Interviewer: The target is a PEP-CTERM sorting domain-containing protein from Corallococcus: MADAGYRSIEVSVVNNTQATLNVRTATITGVDTGWIDGEQATVGEPIEQYAGALWGVSTDNPAATAGATVHLSGFGNVPVAIDFRNDQFGTSTVNATGNDKIRTSVGQLQTSDPNHTIFQVELLPAQTIAHTQALALRGVGGIAGLLAAHKKDK

The starting design is a 68-residue minibinder: SRYLAERYNELSEEDKDAFKDEVRDLTFRFSELNEEERVEFFDEHIAPVYRRYLGEPGGRYMYEYFRR

Modelled complex:
């Protein structure tokens, strides 16, 4: 198992879109922070349809935030941005920003150790969000609500 | 965050180990608290440890981070 230092955060990224995405940039944002061995986001790394990647950063410094920002390009009008960090208080934040073709869903996979956290980021077609919202509105709008939500698809 | 991390790197190895030991438990306890409880816990437990090892907890920097 790779050395995860005093503090780490790992992100499992799953590409459930119809296109291959590539790591366009990968930047460490924490002080005294490095990529976990075997879990580096490497510029040019592809994430094919229905495939995933595991990225992780760690620090041995308890007063430091472990973090990174990764941009994925290849589908949609701007790169998808995934910013992940675990601060000196053991508070982790993962912000995944989609684009016109991609929506994001973030969930935490491990919650037992605040110093070593693991999240999953799922990348999905933006149209799926429209259908999901329409179904959630069933009690309010029924068929009309579903059709209206679908018409706003972009 | 950078300021405090740099102050940590200036510690002796003995003090680095001691600081790690003290803050590890605090991190676990902090994670179990709601937002109101975290404010009190920070003032009573976290700030004193940071002050003892890293100097005053940076005042403005540490306080603003906590309040984010």

Designer: All structures and binding outcomes here are computed predictions, not measurements.

Interviewer: The first trial combines p.Arg24Lys, p.Arg38Gly and p.Tyr50Met. The binder's Arg24 packs against target Tyr6, shares a backbone hydrogen bond with it, and forms a salt bridge with Asp113. Arg38 and Tyr50 only graze the target. Would this variant beat the starting baseline?

Designer: Probably not; it would fall far short, with no reliable predicted placement. Lysine keeps the charge but may lack arginine's reach, and glycine could loosen helix 3. The three effects can't be separated.

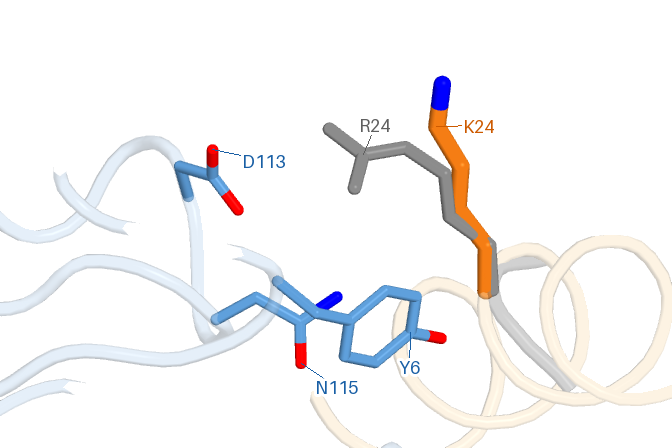
The p.Arg24Lys replacement, overlaid on the earlier pose near target Tyr6 and Asp113, with the old side chain gray, the new one orange and target residues blue. Only one of the repeated predictions is pictured each time, with dashes for its possible hydrogen bonds; the discussion ignores those that don't recur across predictions.

Interviewer: Binder Phe19, in helix 2, rests on target Pro62. How does p.Phe19Trp compare with the baseline?

Designer: It probably underperforms. Trp19 touches both Pro62 and Ala63, and binder Met62 now reaches target Gln88, so the contacts don't explain the decline.

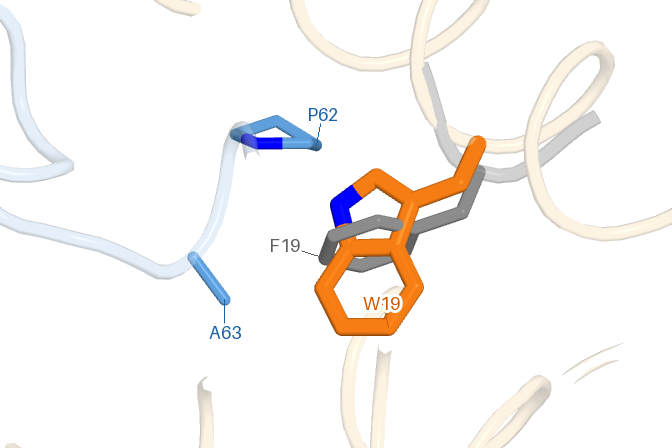
The p.Phe19Trp replacement beside target Pro62 and Ala63.

Interviewer: Binder Thr27 lies against target Pro114 and Asn115, Phe28 against Asp113 and Pro114, and Met62 has no stable contact. True or false: p.Thr27Met, p.Phe28Glu and p.Met62Glu together would boost affinity.

Designer: False; predicted affinity drops sharply, and no convincing complex emerges. An acid beside target Asp113 is a plausible cause, though it isn't tested alone here.

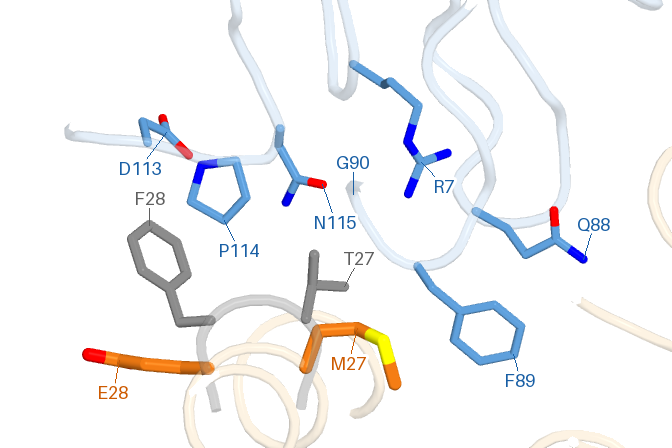
The p.Thr27Met and p.Phe28Glu replacements with target Phe89, Asp113, Pro114 and Asn115.

Interviewer: In binder helix 1, Ala5 nestles against target Val31 and Ala64, with a backbone hydrogen bond to Asn61, while Asn9 hydrogen-bonds to Asp32. In helix 4, Tyr65 touches target Phe89. Would p.Ala5Ser, p.Asn9Phe and p.Tyr65His help or hurt?

Designer: Hurt, badly, according to the prediction, which leaves the placement uncertain. Phenylalanine can't supply asparagine's hydrogen bond, and the other two replacements make nonpolar contacts more polar. Any could contribute.

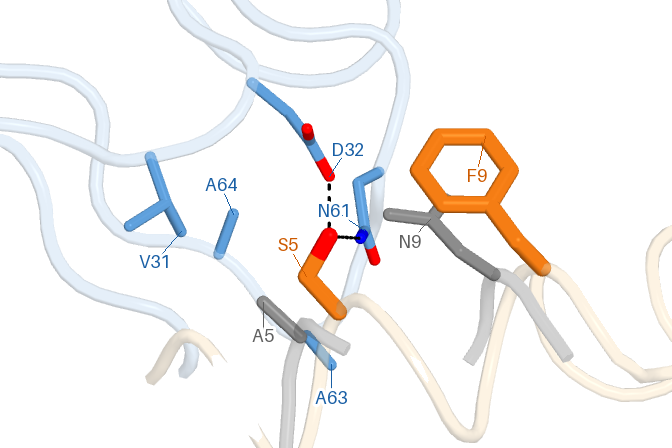
The p.Ala5Ser and p.Asn9Phe replacements near target Val31, Asp32, Asn61 and Ala64.

Interviewer: Binder Ala5 sits by target Val31 and Ala64, Lys20 lies along Tyr6 and Pro62, and Leu54 brushes Ala63. Any benefit from p.Ala5Val, p.Lys20His and p.Leu54Pro?

Designer: None. The set is a severe predicted liability, with no dependable pose. Proline may disrupt helix 3, or valine may crowd a space suited to alanine.

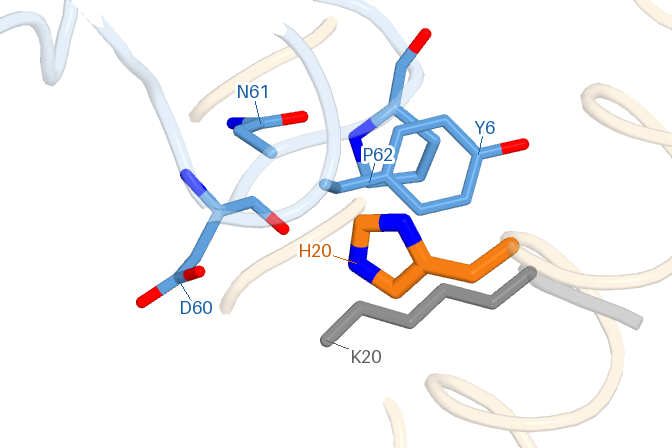
The p.Lys20His replacement, overlaid on the earlier pose near target Tyr6 and Pro62.

Interviewer: Binder Val23, in helix 2, just skims target Tyr6 and Pro62. Ser12, in a loop, and Phe66, in helix 4, make no lasting contact. True or false: p.Ser12Asn, p.Val23Trp and p.Phe66Glu strengthen binding.

Designer: True, predicted binding improves, and all three enter the baseline. Trp23 packs against target Pro62 and Phe89 and hydrogen-bonds to the backbone of Pro62 and Gln88. Glu66 meets Phe89, while Asn12 stays clear. Binder Thr27 trades Pro114 for Phe89 and hydrogen-bonds to Asn115, Lys20 gains a backbone hydrogen bond with Tyr6, and Ala5 loses Val31. Tryptophan's broad ring and NH donor plausibly fill an underused space, but the credit belongs to the set.

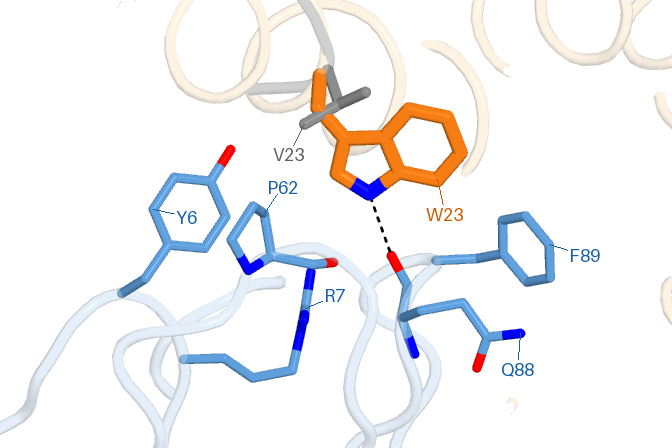
The p.Val23Trp replacement among target Tyr6, Pro62, Gln88 and Phe89.

Interviewer: Binder Lys20 and Arg24 both contact target Tyr6, with Lys20 also on Pro62 and Arg24 paired with Asp113. Ile46, in helix 3, touches Phe89. Would a variant with p.Lys20Ile, p.Arg24Tyr and p.Ile46Glu beat the baseline?

Designer: Probably not; it would trail by a wide margin, with no trustworthy placement. Losing two positive charges and adding a negative one may be costly against a surface bearing several aspartates.

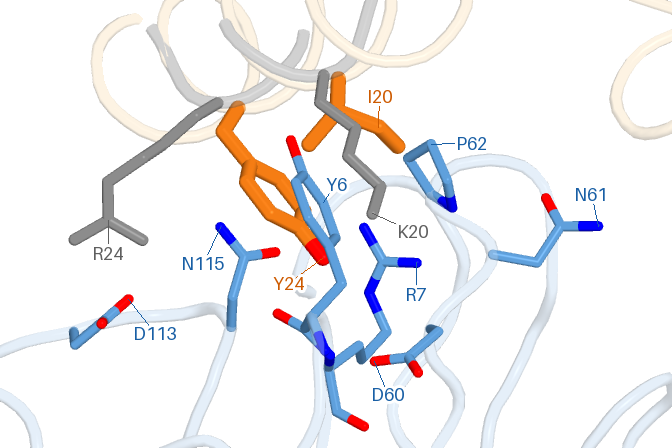
The p.Arg24Tyr and p.Lys20Ile replacements, overlaid on the earlier pose near target Tyr6, Pro62 and Asp113.

Interviewer: Binder Thr27 touches target Phe89 and hydrogen-bonds to Asn115. How does p.Thr27Ser compare?

Designer: It probably underperforms the baseline, and heavily. Ser27 keeps the hydrogen bond but loses Phe89. Binder Ile46 also loses Phe89, and Trp23 loses its hydrogen bond to the Pro62 backbone. Threonine's single extra methyl group seems to steady the surrounding packing.

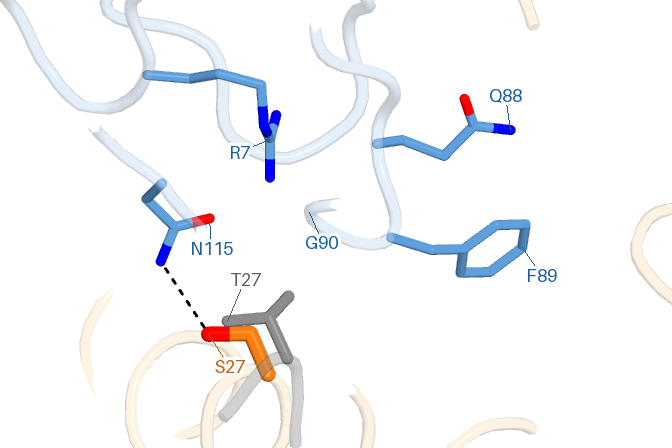
The p.Thr27Ser replacement near target Phe89 and Asn115.

Interviewer: Binder Phe28 covers target Asp113 and Pro114. True or false: p.Phe28Asp would raise affinity.

Designer: False; expected affinity falls steeply. Asp28 gives up that packing and puts a negative charge near Asp113, while binder Lys20 loses its backbone hydrogen bond with Tyr6. Repulsion and the lost ring probably both count, which also fits the earlier result involving glutamate here.

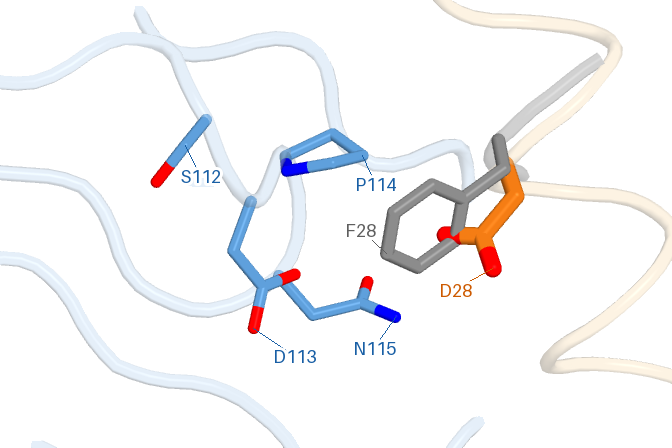
The p.Phe28Asp replacement beside target Asp113 and Pro114.

Interviewer: Binder Ser1 lightly touches target Ala63, Thr65 and Gln88, Phe19 rests on Pro62, and Phe30 on Phe89. Would p.Ser1Ile, p.Phe19Ala and p.Phe30Tyr help or hurt?

Designer: Hurt, greatly, in the prediction, and the binder finds no clear position. Alanine removes the ring that covers Pro62 and may also weaken the binder's own packing, although the other replacements could share the blame.

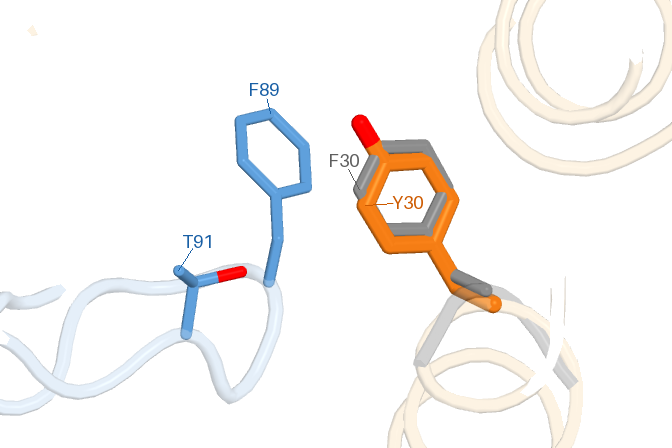
The p.Phe30Tyr replacement near target Phe89 and Thr91.

Interviewer: Binder Lys20 contacts target Tyr6 and Pro62, Arg24 contacts Tyr6 and Asp113, and Tyr50 now leans on Phe89. Any benefit from p.Lys20His, p.Arg24Glu and p.Tyr50Leu?

Designer: None; together they're a major predicted liability. His20 and Glu24 both pack on Tyr6 and keep their backbone hydrogen bonds, but the Pro62 contact at position 20 and the salt bridge disappear. Leu50 has no regular contact, and binder Phe19 picks up Ala63. Reversing the charge near Asp113 is a likely cost.

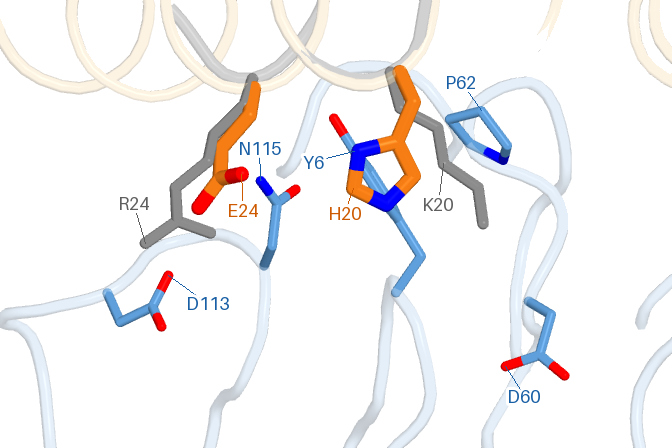
The p.Lys20His and p.Arg24Glu replacements near target Tyr6, Pro62 and Asp113.

Interviewer: Binder Met62, in helix 4, has no stable target contact. True or false: p.Met62Asp strengthens binding.

Designer: False; predicted binding is essentially unchanged, and the baseline keeps methionine. Asp62 also stays off the target, which suggests that an acid's cost depends on where it sits.

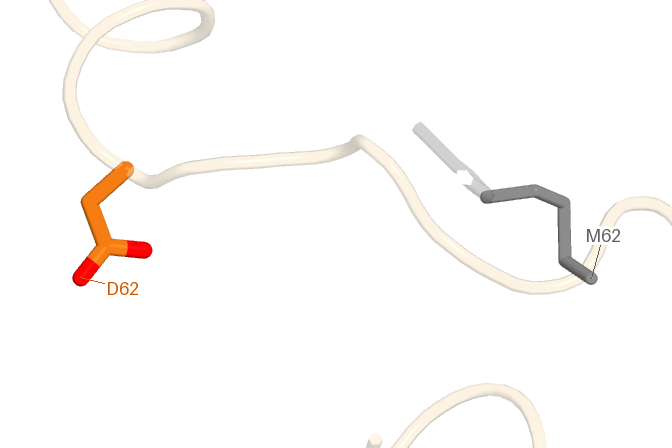
The p.Met62Asp replacement, with the old binder overlaid on the new pose and no target residue near enough to draw.

Interviewer: Binder Asn9 hydrogen-bonds to target Asp32, while Phe30 and Glu66 both touch Phe89. Would a variant carrying p.Asn9Ser, p.Phe30Tyr and p.Glu66Leu beat the baseline?

Designer: Probably not; it would fall short. The shorter Ser9 only grazes Asp32 and Asn61, and Leu66 loses Phe89, though Tyr30 still packs there. Either lost contact could explain it, and tyrosine's own effect is unresolved.

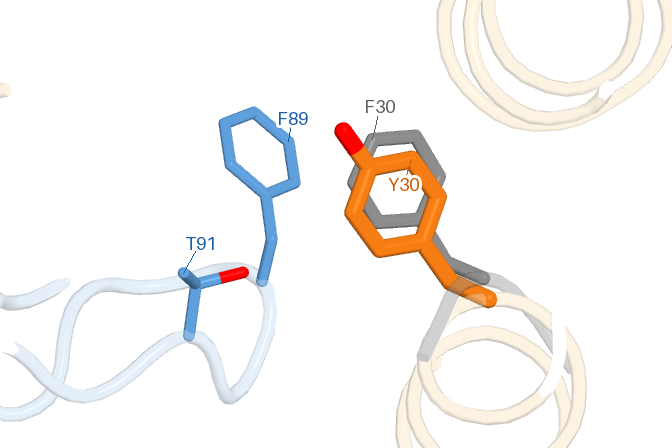
The p.Phe30Tyr replacement with target Phe89 and Thr91.

Interviewer: Binder Tyr50, in helix 3, leans on target Phe89. How does p.Tyr50Leu alone compare with the baseline?

Designer: It probably outperforms it, and becomes the new baseline. Leu50 makes no consistent target contact, so the contacts don't explain the gain. A smaller side chain that favors helices might ease packing around binder Trp23. The result also points to positions 20 and 24 as the trouble in the earlier trio containing this replacement.

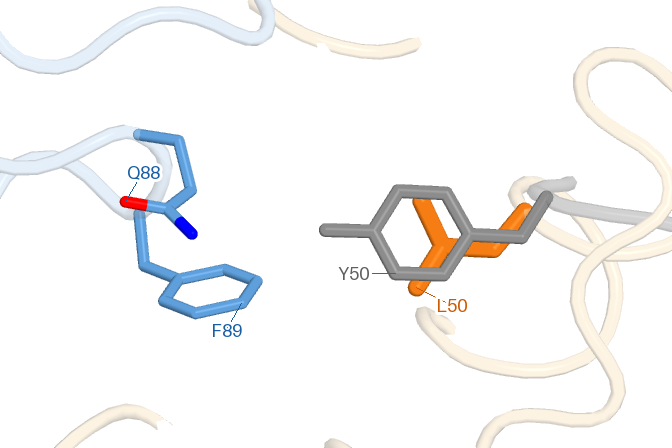
The p.Tyr50Leu replacement near target Gln88 and Phe89.

Interviewer: Binder Leu4 brushes target Ala63 and Gln88, Lys20 lies along Tyr6 and Pro62, and Phe28 covers Asp113 and Pro114. True or false: p.Leu4Ser, p.Lys20Glu and p.Phe28His would boost affinity.

Designer: False; computed affinity drops a long way, and the pose becomes unreliable. Glutamate near target Asp60 may be repelled, and histidine may cover Pro114 less well, but neither is isolated.

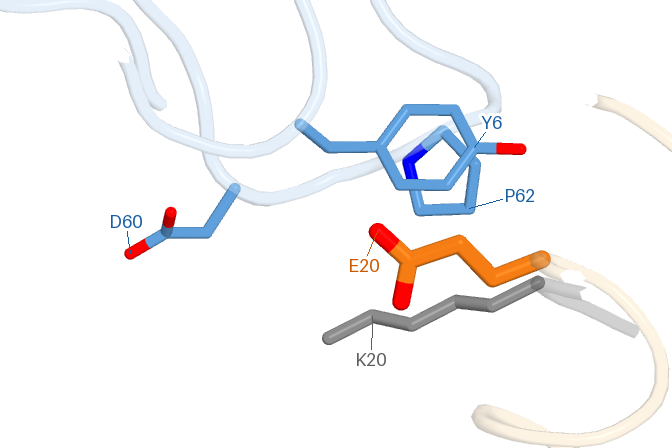
The p.Lys20Glu replacement, overlaid on the earlier pose near target Tyr6, Asp60 and Pro62.

Interviewer: Binder Arg2 touches target Val31, Thr27 contacts Phe89 and Asn115, and Phe28 lies over Asp113 and Pro114. Would p.Arg2Val, p.Thr27Met and p.Phe28Leu help or hurt?

Designer: Hurt, by a large predicted margin, and the binder shifts. Val2 scarcely reaches Val31, Met27 keeps Phe89 without the Asn115 hydrogen bond, and Leu28 retains only Pro114. Binder Arg24 gains packing on Tyr6, but Phe30 leaves Phe89. Nonpolar character alone apparently can't stand in for the original shapes and bonding.

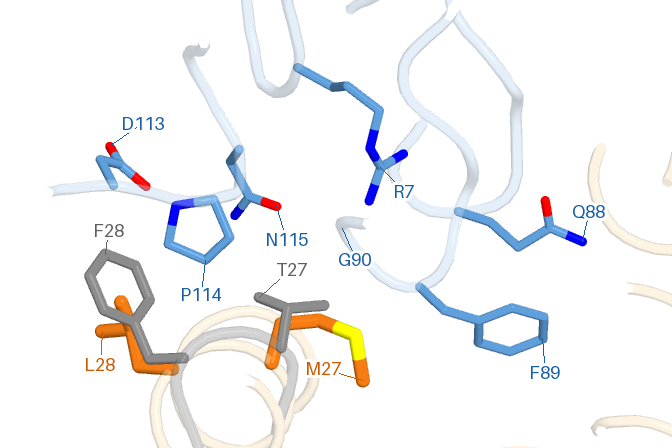
The p.Thr27Met and p.Phe28Leu replacements among target Phe89, Asp113, Pro114 and Asn115.

Interviewer: Which design comes out best overall?

Designer: The one carrying p.Ser12Asn, p.Val23Trp, p.Tyr50Leu and p.Phe66Glu, predicted to bind far better than the start, with a confidently modelled interface: SRYLAERYNELNEEDKDAFKDEWRDLTFRFSELNEEERVEFFDEHIAPVLRRYLGEPGGRYMYEYERR

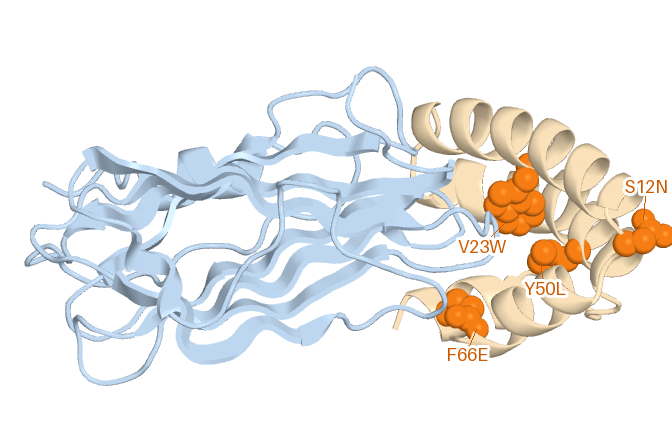
The final complex, with the target pale blue, the binder pale orange and side chains that differ from the start as orange spheres.

Interviewer: What does this target want from a binder?

Designer: The predictions favor an interface centered on binder helix 2. Trp23 spans target Tyr6, Pro62 and Phe89 and hydrogen-bonds to the backbone. Position 27 suits threonine, with a methyl for Phe89 and a hydroxyl for Asn115. Phenylalanine suits position 19 over Pro62 and position 28 over Asp113 and Pro114. Binder Phe30, Phe42 and Glu66 also surround Phe89, and Ser31 meets Pro114.

Long, positive side chains at 20 and 24 appear preferred beside target Tyr6, although neither is changed alone and the final model lacks the Asp113 salt bridge. In helix 1, Arg2 and a small Ala5 meet target Val31, Tyr8 rests on Asn61 and Pro62, and Asn9 hydrogen-bonds to Asp32 and Asn61.

The predictions argue against acids near target Asp113, trimming Thr27 to serine, and enlarging Phe19 to tryptophan. They also favor leucine over tyrosine at binder position 50, so an extra contact isn't automatically an advantage.